A nanobody against a PIN domain protein

This site on a PIN domain-containing protein from the Terrabacteria group poses a mixed chemical problem: a binder has to cover aromatic and aliphatic side chains while satisfying the amides, charges and loop backbone around them. All structures here were computed, and every verdict on binding came from a prediction rather than a measurement.

Target sequence: MILLMDTHTFIWYVTYDSKLSNPVTKLINDENNQIFLSIASIWEMGIKQSLGKLRFNLPLEMFITQQLNNNDFNVLDIKISHISVISQLPLHHRDPFDRMLIAQAIAENLPILSADTIFDAYPIQRLW

Starting nanobody: EVQLVESGGGLVQPGGSLRLSCAASGFTIEKGLMSWVRQAPGKGLEWIGRIYYEDYTRYNPSLKSLVTISRDNSKNTLYLQMNSLRAEDTATYYCATVRLNKENGEIKQYWGQGTTVTVSS

Here is the predicted structure of the unmutated complex.
């Protein structure tokens, strides 16, 4: 399967947080699955770091690059088609980063690995 | 707090085998993503592999046939088995993990002091 992680799923996976569900852990660890992290999630982490809401003991670029390589994660870039979908999204979710993830999941027809049940209000498949 | 202590390095002849250990304290390795990395003299860090819950492993493709990562949860110890050692495997070997400090929200990567392997005739 080709699967998109939300930002929290990525953080919980790499830090081994108990909030990560067992089904999602198995999906990410299955070598037959291709796991994507959106550039929007990386952007969100950069913003949170600049605001002091997220801190790392390594430069962000080094941390992200290492985790992508160590876990065989792929980056999902933002396309104009994704932005076009955002403009038409109902306002159930107001967080701009999560709205981009929803838009990418719709446009690319990808299941999303997310604990956020608000995503169920959209025409996407959420796995948890 | 969180500590990682590597051991088992030393001098070994080409073609030999070696098992490195990483004793962990301050957390349970069963509930962690644990990695091995190495740094040859004058070189950058090279990722060897990692192990996750239920022993899901991934390896650097260039090393996959030469190494095996395992752990003993009862001893809270991570292992790296290396076979068919070559001079280019001379390096300092580190185990590593990433933890979230829930008190201050810091995502921190931890490393041990490393253990040195020298492959030389």
């Amino acid at each position: 399967m080709i699967l998109l992680m939300d930002t929290h799923t990525f953080i919980w996976y790499v830090t081994y947080d108990s909030k990560l569900s067992n089904p999602v852990t198995k999906l990410i660890n299955d070598e037959n699955n291709q796991i994507f992290l959106s550039i929007a999630s990386i952007w969100e982490m950069g913003i949170k770091q600049s605001l002091g809401k997220l801190r790392f003991n390594l430069p962000l670029e080094m941390f992200i690059t290492q985790q992508l390589n160590n876990n065989d994660f792929n980056v999902l870039d933002i396309k104009i088609s994704h932005i076009s979908v955002i403009s038409q999204l109902p306002l159930h979710h107001r967080d701009p980063f999560d709205r981009m993830l929803i838009a990418q999941a719709i446009a690319e027809n990808l299941p999303i690995l997310s604990a956020d049940t608000i995503f169920d209000a959209y025409p996407i498949q959420r796995l948890w | 707090e969180v500590q990682l202590v590597e051991s088992g390095g030393g001098l070994v002849q080409p073609g030999g085998s070696l098992r490195l250990s990483c004793a962990a304290s301050g957390f349970t390795i069963e509930k962690g993503l644990m990695s091995w990395v190495r740094q040859a003299p004058g070189k950058g860090l090279e990722w060897i592999g990692r192990i996750y819950y239920e022993d899901y492993t991934r390896y650097n493709p260039s090393l996959k046939s030469l190494v095996t990562i395992s752990r003993d949860n009862s001893k809270n110890t991570l292992y790296l088995q290396m076979n068919s050692l070559r001079a280019e495997d001379t390096a300092t070997y580190y185990c590593a993990t990433v933890r979230l400090n829930k008190e201050n929200g810091e995502i921190k990567q931890y490393w041990g002091q490393g253990t040195t392997v020298t492959v030389s005739s």

Residues are numbered sequentially along each chain, not by an antibody scheme. Each variant was built on the best design so far, the incumbent.

Variant 1. In terms of predicted binding, Asn104 to Gln in CDR3 was neither a gain nor a loss. Packing against target Arg55 went, but the residue's backbone hydrogen bond to it survived, suggesting that the side chain mattered little.

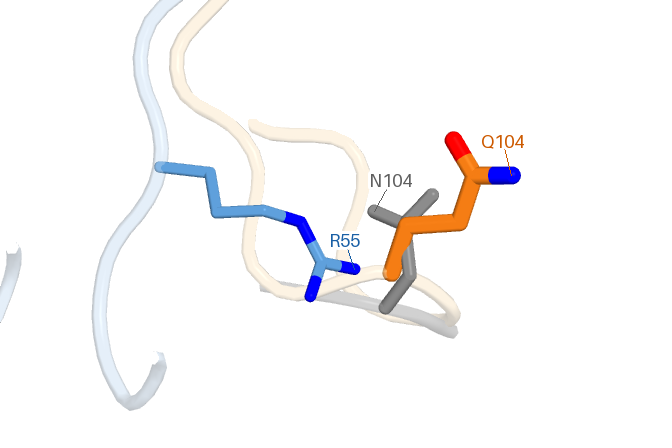
Asn104 to Gln beside target Arg55, with the old side chain gray, the new one orange and the target blue. Dashes in these pictures mark polar contacts in a single prediction; the text goes by what most predictions agree on, which may be fewer bonds.

Variant 2. With Gly32 to Pro in CDR1, modelled binding came out about equal to the incumbent's. Both residues only grazed target Tyr16, so the rigid ring added no real contact.

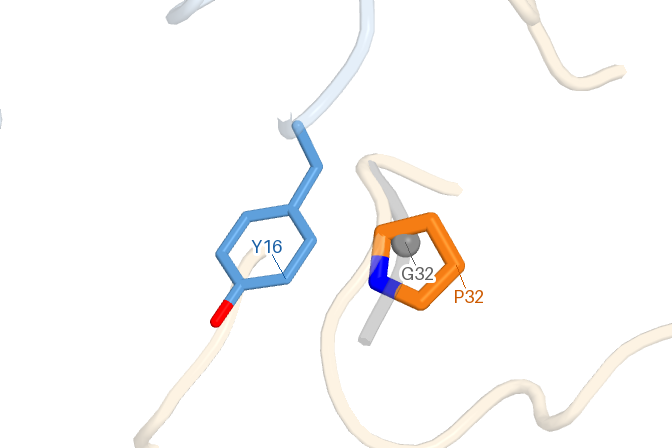
Gly32 to Pro beside target Tyr16.

Variant 3. With Tyr52 to Leu in CDR2, the nanobody was predicted to grip worse. Tyrosine had hydrogen-bonded to the target's Tyr13 backbone and lain against its Tyr13, Tyr16, Thr25 and Asn29. Leucine kept only the Tyr13 packing, probably a poor exchange on this partly polar patch.

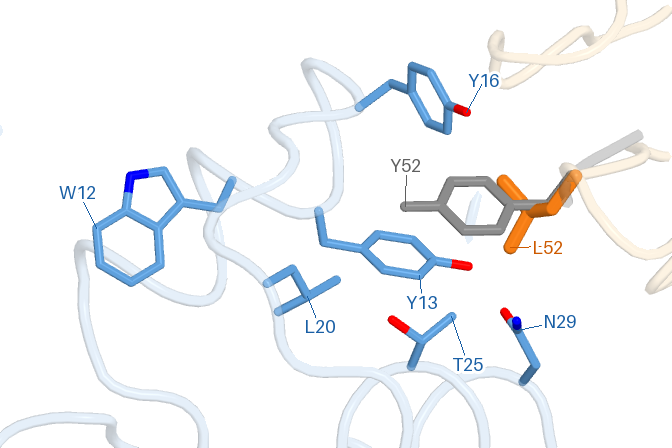
Tyr52 to Leu among target Tyr13, Tyr16, Thr25 and Asn29.

Variant 4. For computed binding, Lys108 to Arg in CDR3 was an improvement, and it was carried forward. Both side chains rested against target Asn57, so the contacts did not explain the gain.

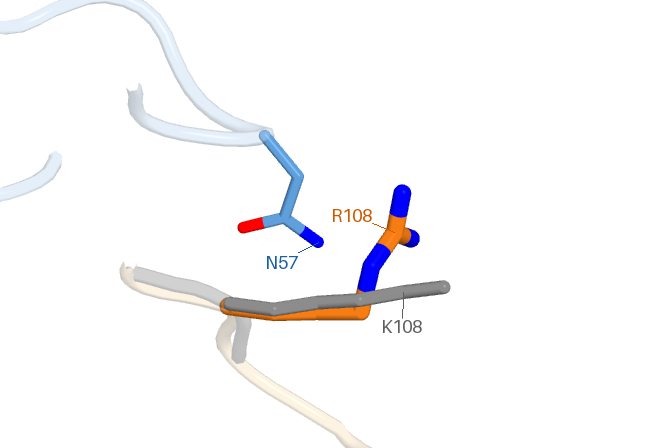
Lys108 to Arg beside target Asn57.

Variant 5. With Ile107 to Trp in CDR3, predicted binding came out far weaker. Isoleucine had nestled against target Thr15, Phe56 and Phe63 while pairing its backbone with those of target Arg55 and Asn57. The mutant could not be placed reliably, perhaps because an indole was too bulky for that arrangement.

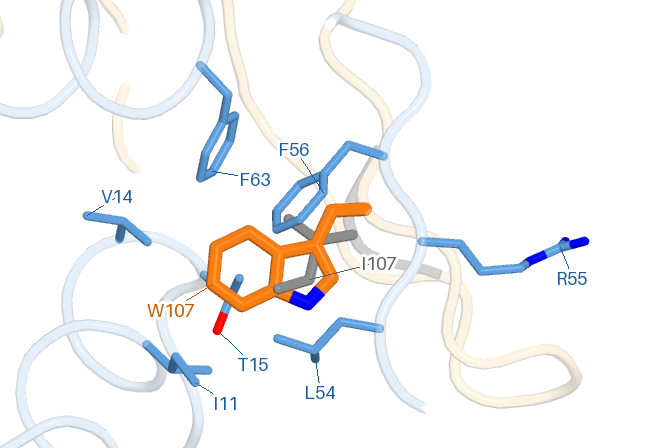
Ile107 to Trp among target Thr15, Phe56 and Phe63.

Variant 6. With Gln109 to Asp in CDR3, the modelled grip worsened. Aspartate kept the contacts with target Asn57 and Leu58 and added a hydrogen bond to Asn57, but lost the one to target Gln66. Binder Glu106 and Trp111 also came off target Phe56 and Leu58, respectively. The shorter, charged side chain apparently fitted less well.

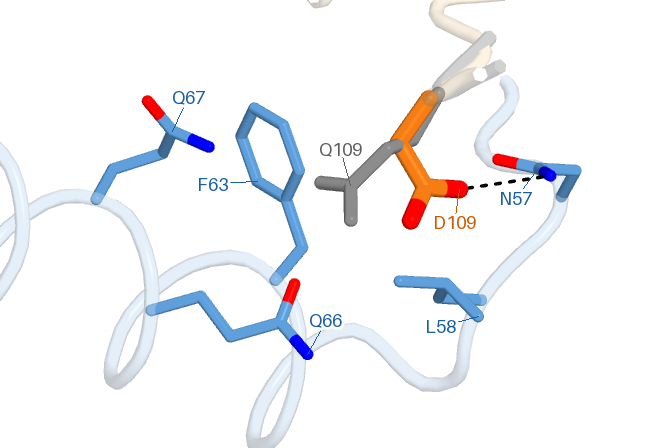
Gln109 to Asp near target Asn57, Leu58 and Gln66.

Variant 7. In predicted binding, Glu30 to Trp in CDR1 together with Arg58 to Thr in CDR2 was a large step backward. Glu30 had only brushed target Tyr16, whereas Arg58 had formed a salt bridge with target Asp72. No dependable binding geometry emerged, and neither mutation could be blamed alone.

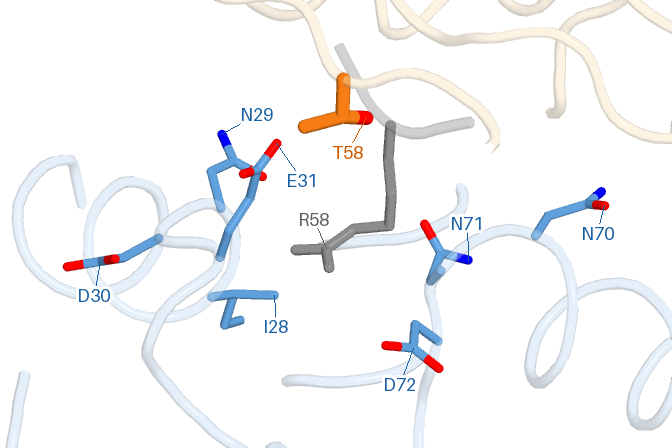
Arg58 to Thr near target Asn71 and Asp72.

Variant 8. With Asn104 to Asp in CDR3, computed binding came out about level. A glancing contact with target Arg55 became a hydrogen bond from the binder's backbone, while binder Trp111 left target Leu58. The new negative charge formed no salt bridge.

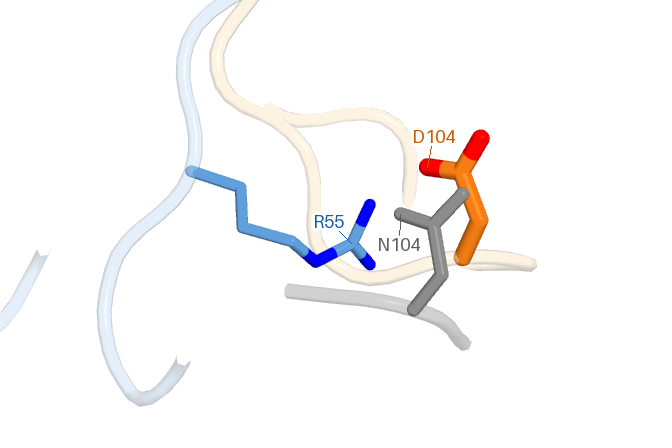
Asn104 to Asp beside target Arg55.

Variant 9. With Tyr52 to Leu in CDR2 and Glu106 to Ile in CDR3, the nanobody was expected to hold on less well. Leu52 touched only target Tyr16, while Ile106 preserved packing against target Arg55, Phe56 and Asn57. Binder Arg50 traded its hydrogen bond to target Asn71 for packing, and binder Trp111 left target Leu58. Given variant 3, leucine was the likelier cause.

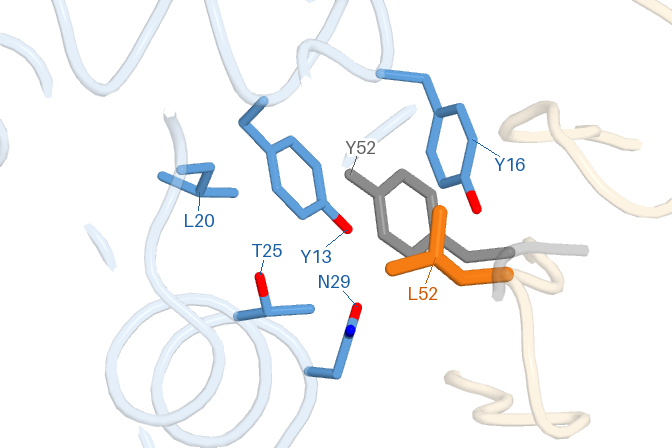
Tyr52 to Leu near target Tyr13, Tyr16 and Asn29.

Variant 10. For modelled binding, Tyr56 to Trp in CDR2 was neither an advance nor a setback. Either ring leaned on target Asn29, and the larger one found no additional partner.

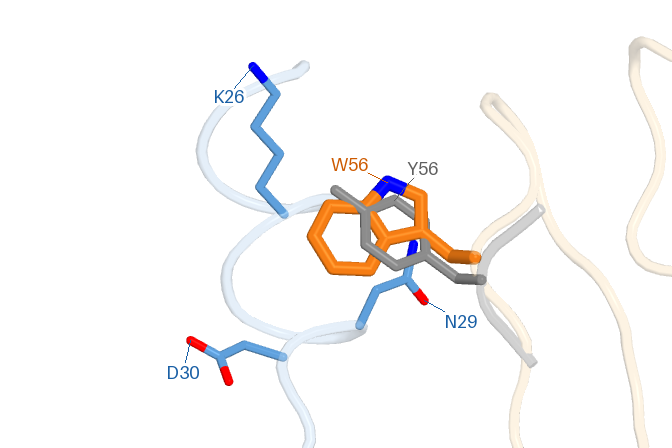
Tyr56 to Trp near target Lys26, Asn29 and Asp30.

Variant 11. With Arg58 to Lys in CDR2, predicted binding roughly matched the incumbent's. The salt bridge to target Asp72 gave way to a hydrogen bond with the backbone of target Asn71, suggesting that this ion pair was replaceable.

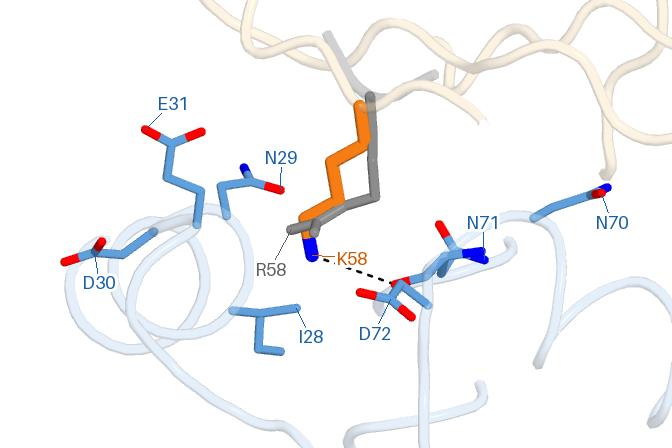
Arg58 to Lys near target Asn71 and Asp72.

Variant 12. With Tyr52 to Thr and Asp55 to Gly, both in CDR2, the computed grip was about the same. Threonine merely skimmed target Tyr13 and Asn29, and position 55 had no lasting contact either way. Binder Arg50 lost both hydrogen bonds to the target. Possibly in compensation, binder Tyr53 met target Thr25 and binder Glu54 hydrogen-bonded to target Asn29.

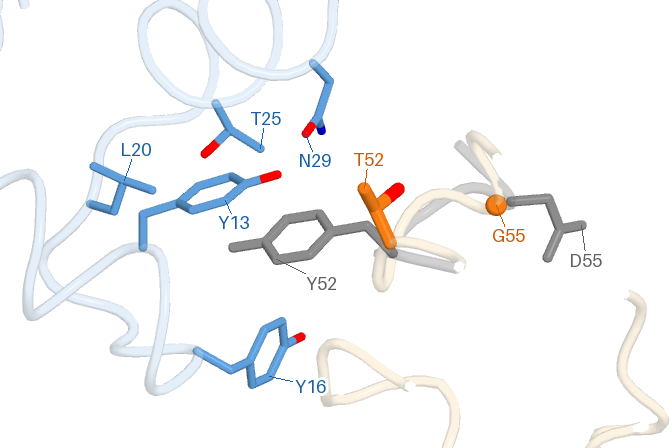
Tyr52 to Thr and Asp55 to Gly, with target Tyr13, Thr25 and Asn29.

Variant 13. In terms of predicted binding, Gly105 to Met in CDR3 improved on the incumbent and was kept. Glycine had hardly reached target Arg55; methionine made a backbone-to-backbone hydrogen bond with it and covered target Leu54. Binder Lys102 gained a salt bridge to target Asp17, though near the like-charged target Lys19. Binder Ile107 reached target Ile11, while binder Glu106 left target Phe56. Added nonpolar contact and backbone pairing plausibly drove the gain.

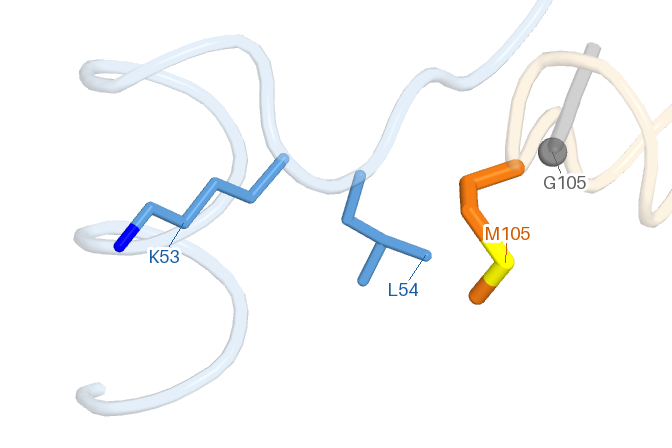
Gly105 to Met beside target Lys53 and Leu54.

Variant 14. With Tyr52 to Ser in CDR2, modelled binding came out about equal. Serine replaced all of tyrosine's contacts with a hydrogen bond to target Asn29. Binder Glu30, Leu33 and Tyr53 picked up target Tyr16, Tyr13 and Trp12, respectively, while binder Arg58 left target Asn71. A small polar residue may have let its neighbours compensate where leucine had not.

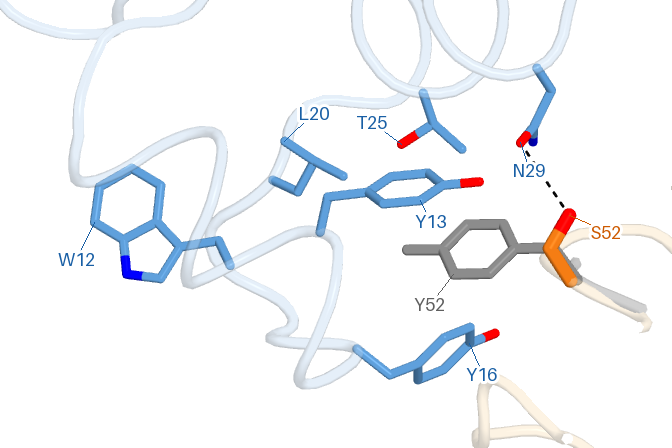
Tyr52 to Ser among target Trp12, Tyr13, Tyr16 and Asn29.

Variant 15. With Tyr53 to Gly in CDR2 and Ile107 to Val in CDR3, the nanobody was predicted to grip better, and both were kept. Glycine gave up most contact with target Tyr16. Valine retained the backbone pairing and the packing against target Thr15, Phe56 and Phe63, but lost target Ile11 and Leu54. Binder Trp47 also lost a hydrogen bond to target Asn70. These losses did not explain the gain, and neither mutation was tested alone.

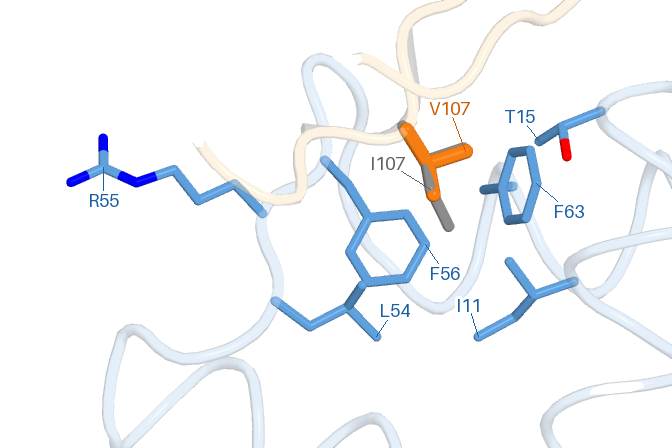
Ile107 to Val among target Ile11, Thr15, Leu54, Phe56 and Phe63.

Variant 16. For computed binding, Leu100 to Arg in CDR3 was a step backward. Arginine kept the contact with target Thr15 and added target Ile11, and binder Met105 reached target Lys53. However, binder Val107 lost its backbone hydrogen bond to target Asn57. A long, charged side chain on this largely nonpolar patch may have disturbed the loop pairing.

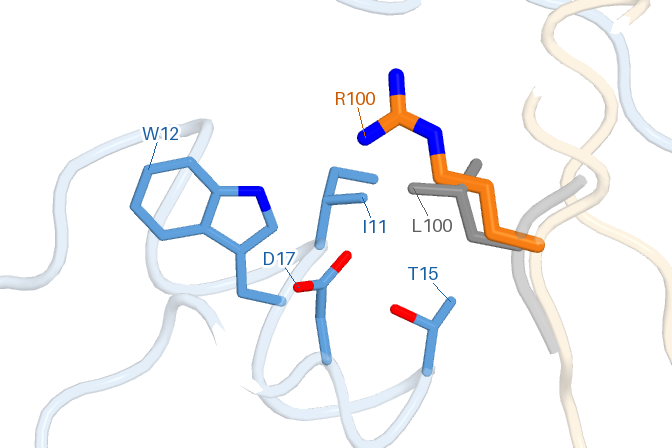
Leu100 to Arg near target Ile11, Trp12, Thr15 and Asp17.

The best design overall was variant 15, carrying Tyr53 to Gly, Gly105 to Met, Ile107 to Val and Lys108 to Arg. It was predicted to bind far better than the starting nanobody, with a confidently modelled interface.

Final sequence: EVQLVESGGGLVQPGGSLRLSCAASGFTIEKGLMSWVRQAPGKGLEWIGRIYGEDYTRYNPSLKSLVTISRDNSKNTLYLQMNSLRAEDTATYYCATVRLNKENMEVRQYWGQGTTVTVSS

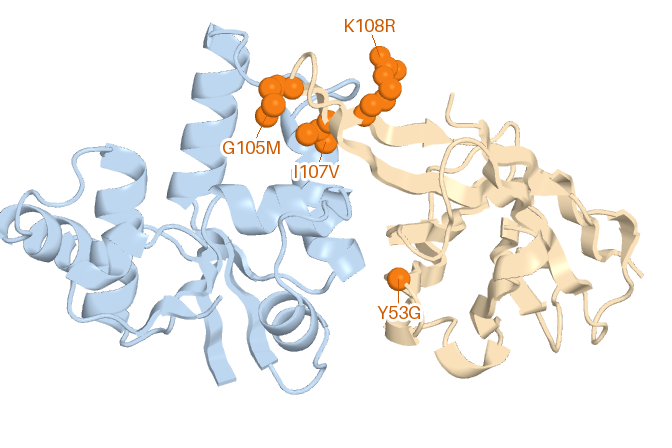
The final complex, with the target pale blue, the binder pale orange and the side chains that differ from the start as orange spheres.

The predictions favored a CDR3 that paired its backbone with target Arg55 and Asn57 and covered the nearby nonpolar surface. On the binder, that meant methionine at 105, a compact branched residue at 107, leucine over arginine at 100, arginine over lysine at 108 and glutamine over aspartate at 109.

In CDR2, Arg50 supplied hydrogen bonds to target Tyr13 and Asn71, and position 52 suited tyrosine or a small hydroxyl-bearing residue. Binder position 58 accepted either arginine or lysine, while 32, 56 and 104 were indifferent to the mutations tried. The models argued against leucine at 52 and, most strongly, against tryptophan at 107 or the combination of Trp30 with Thr58.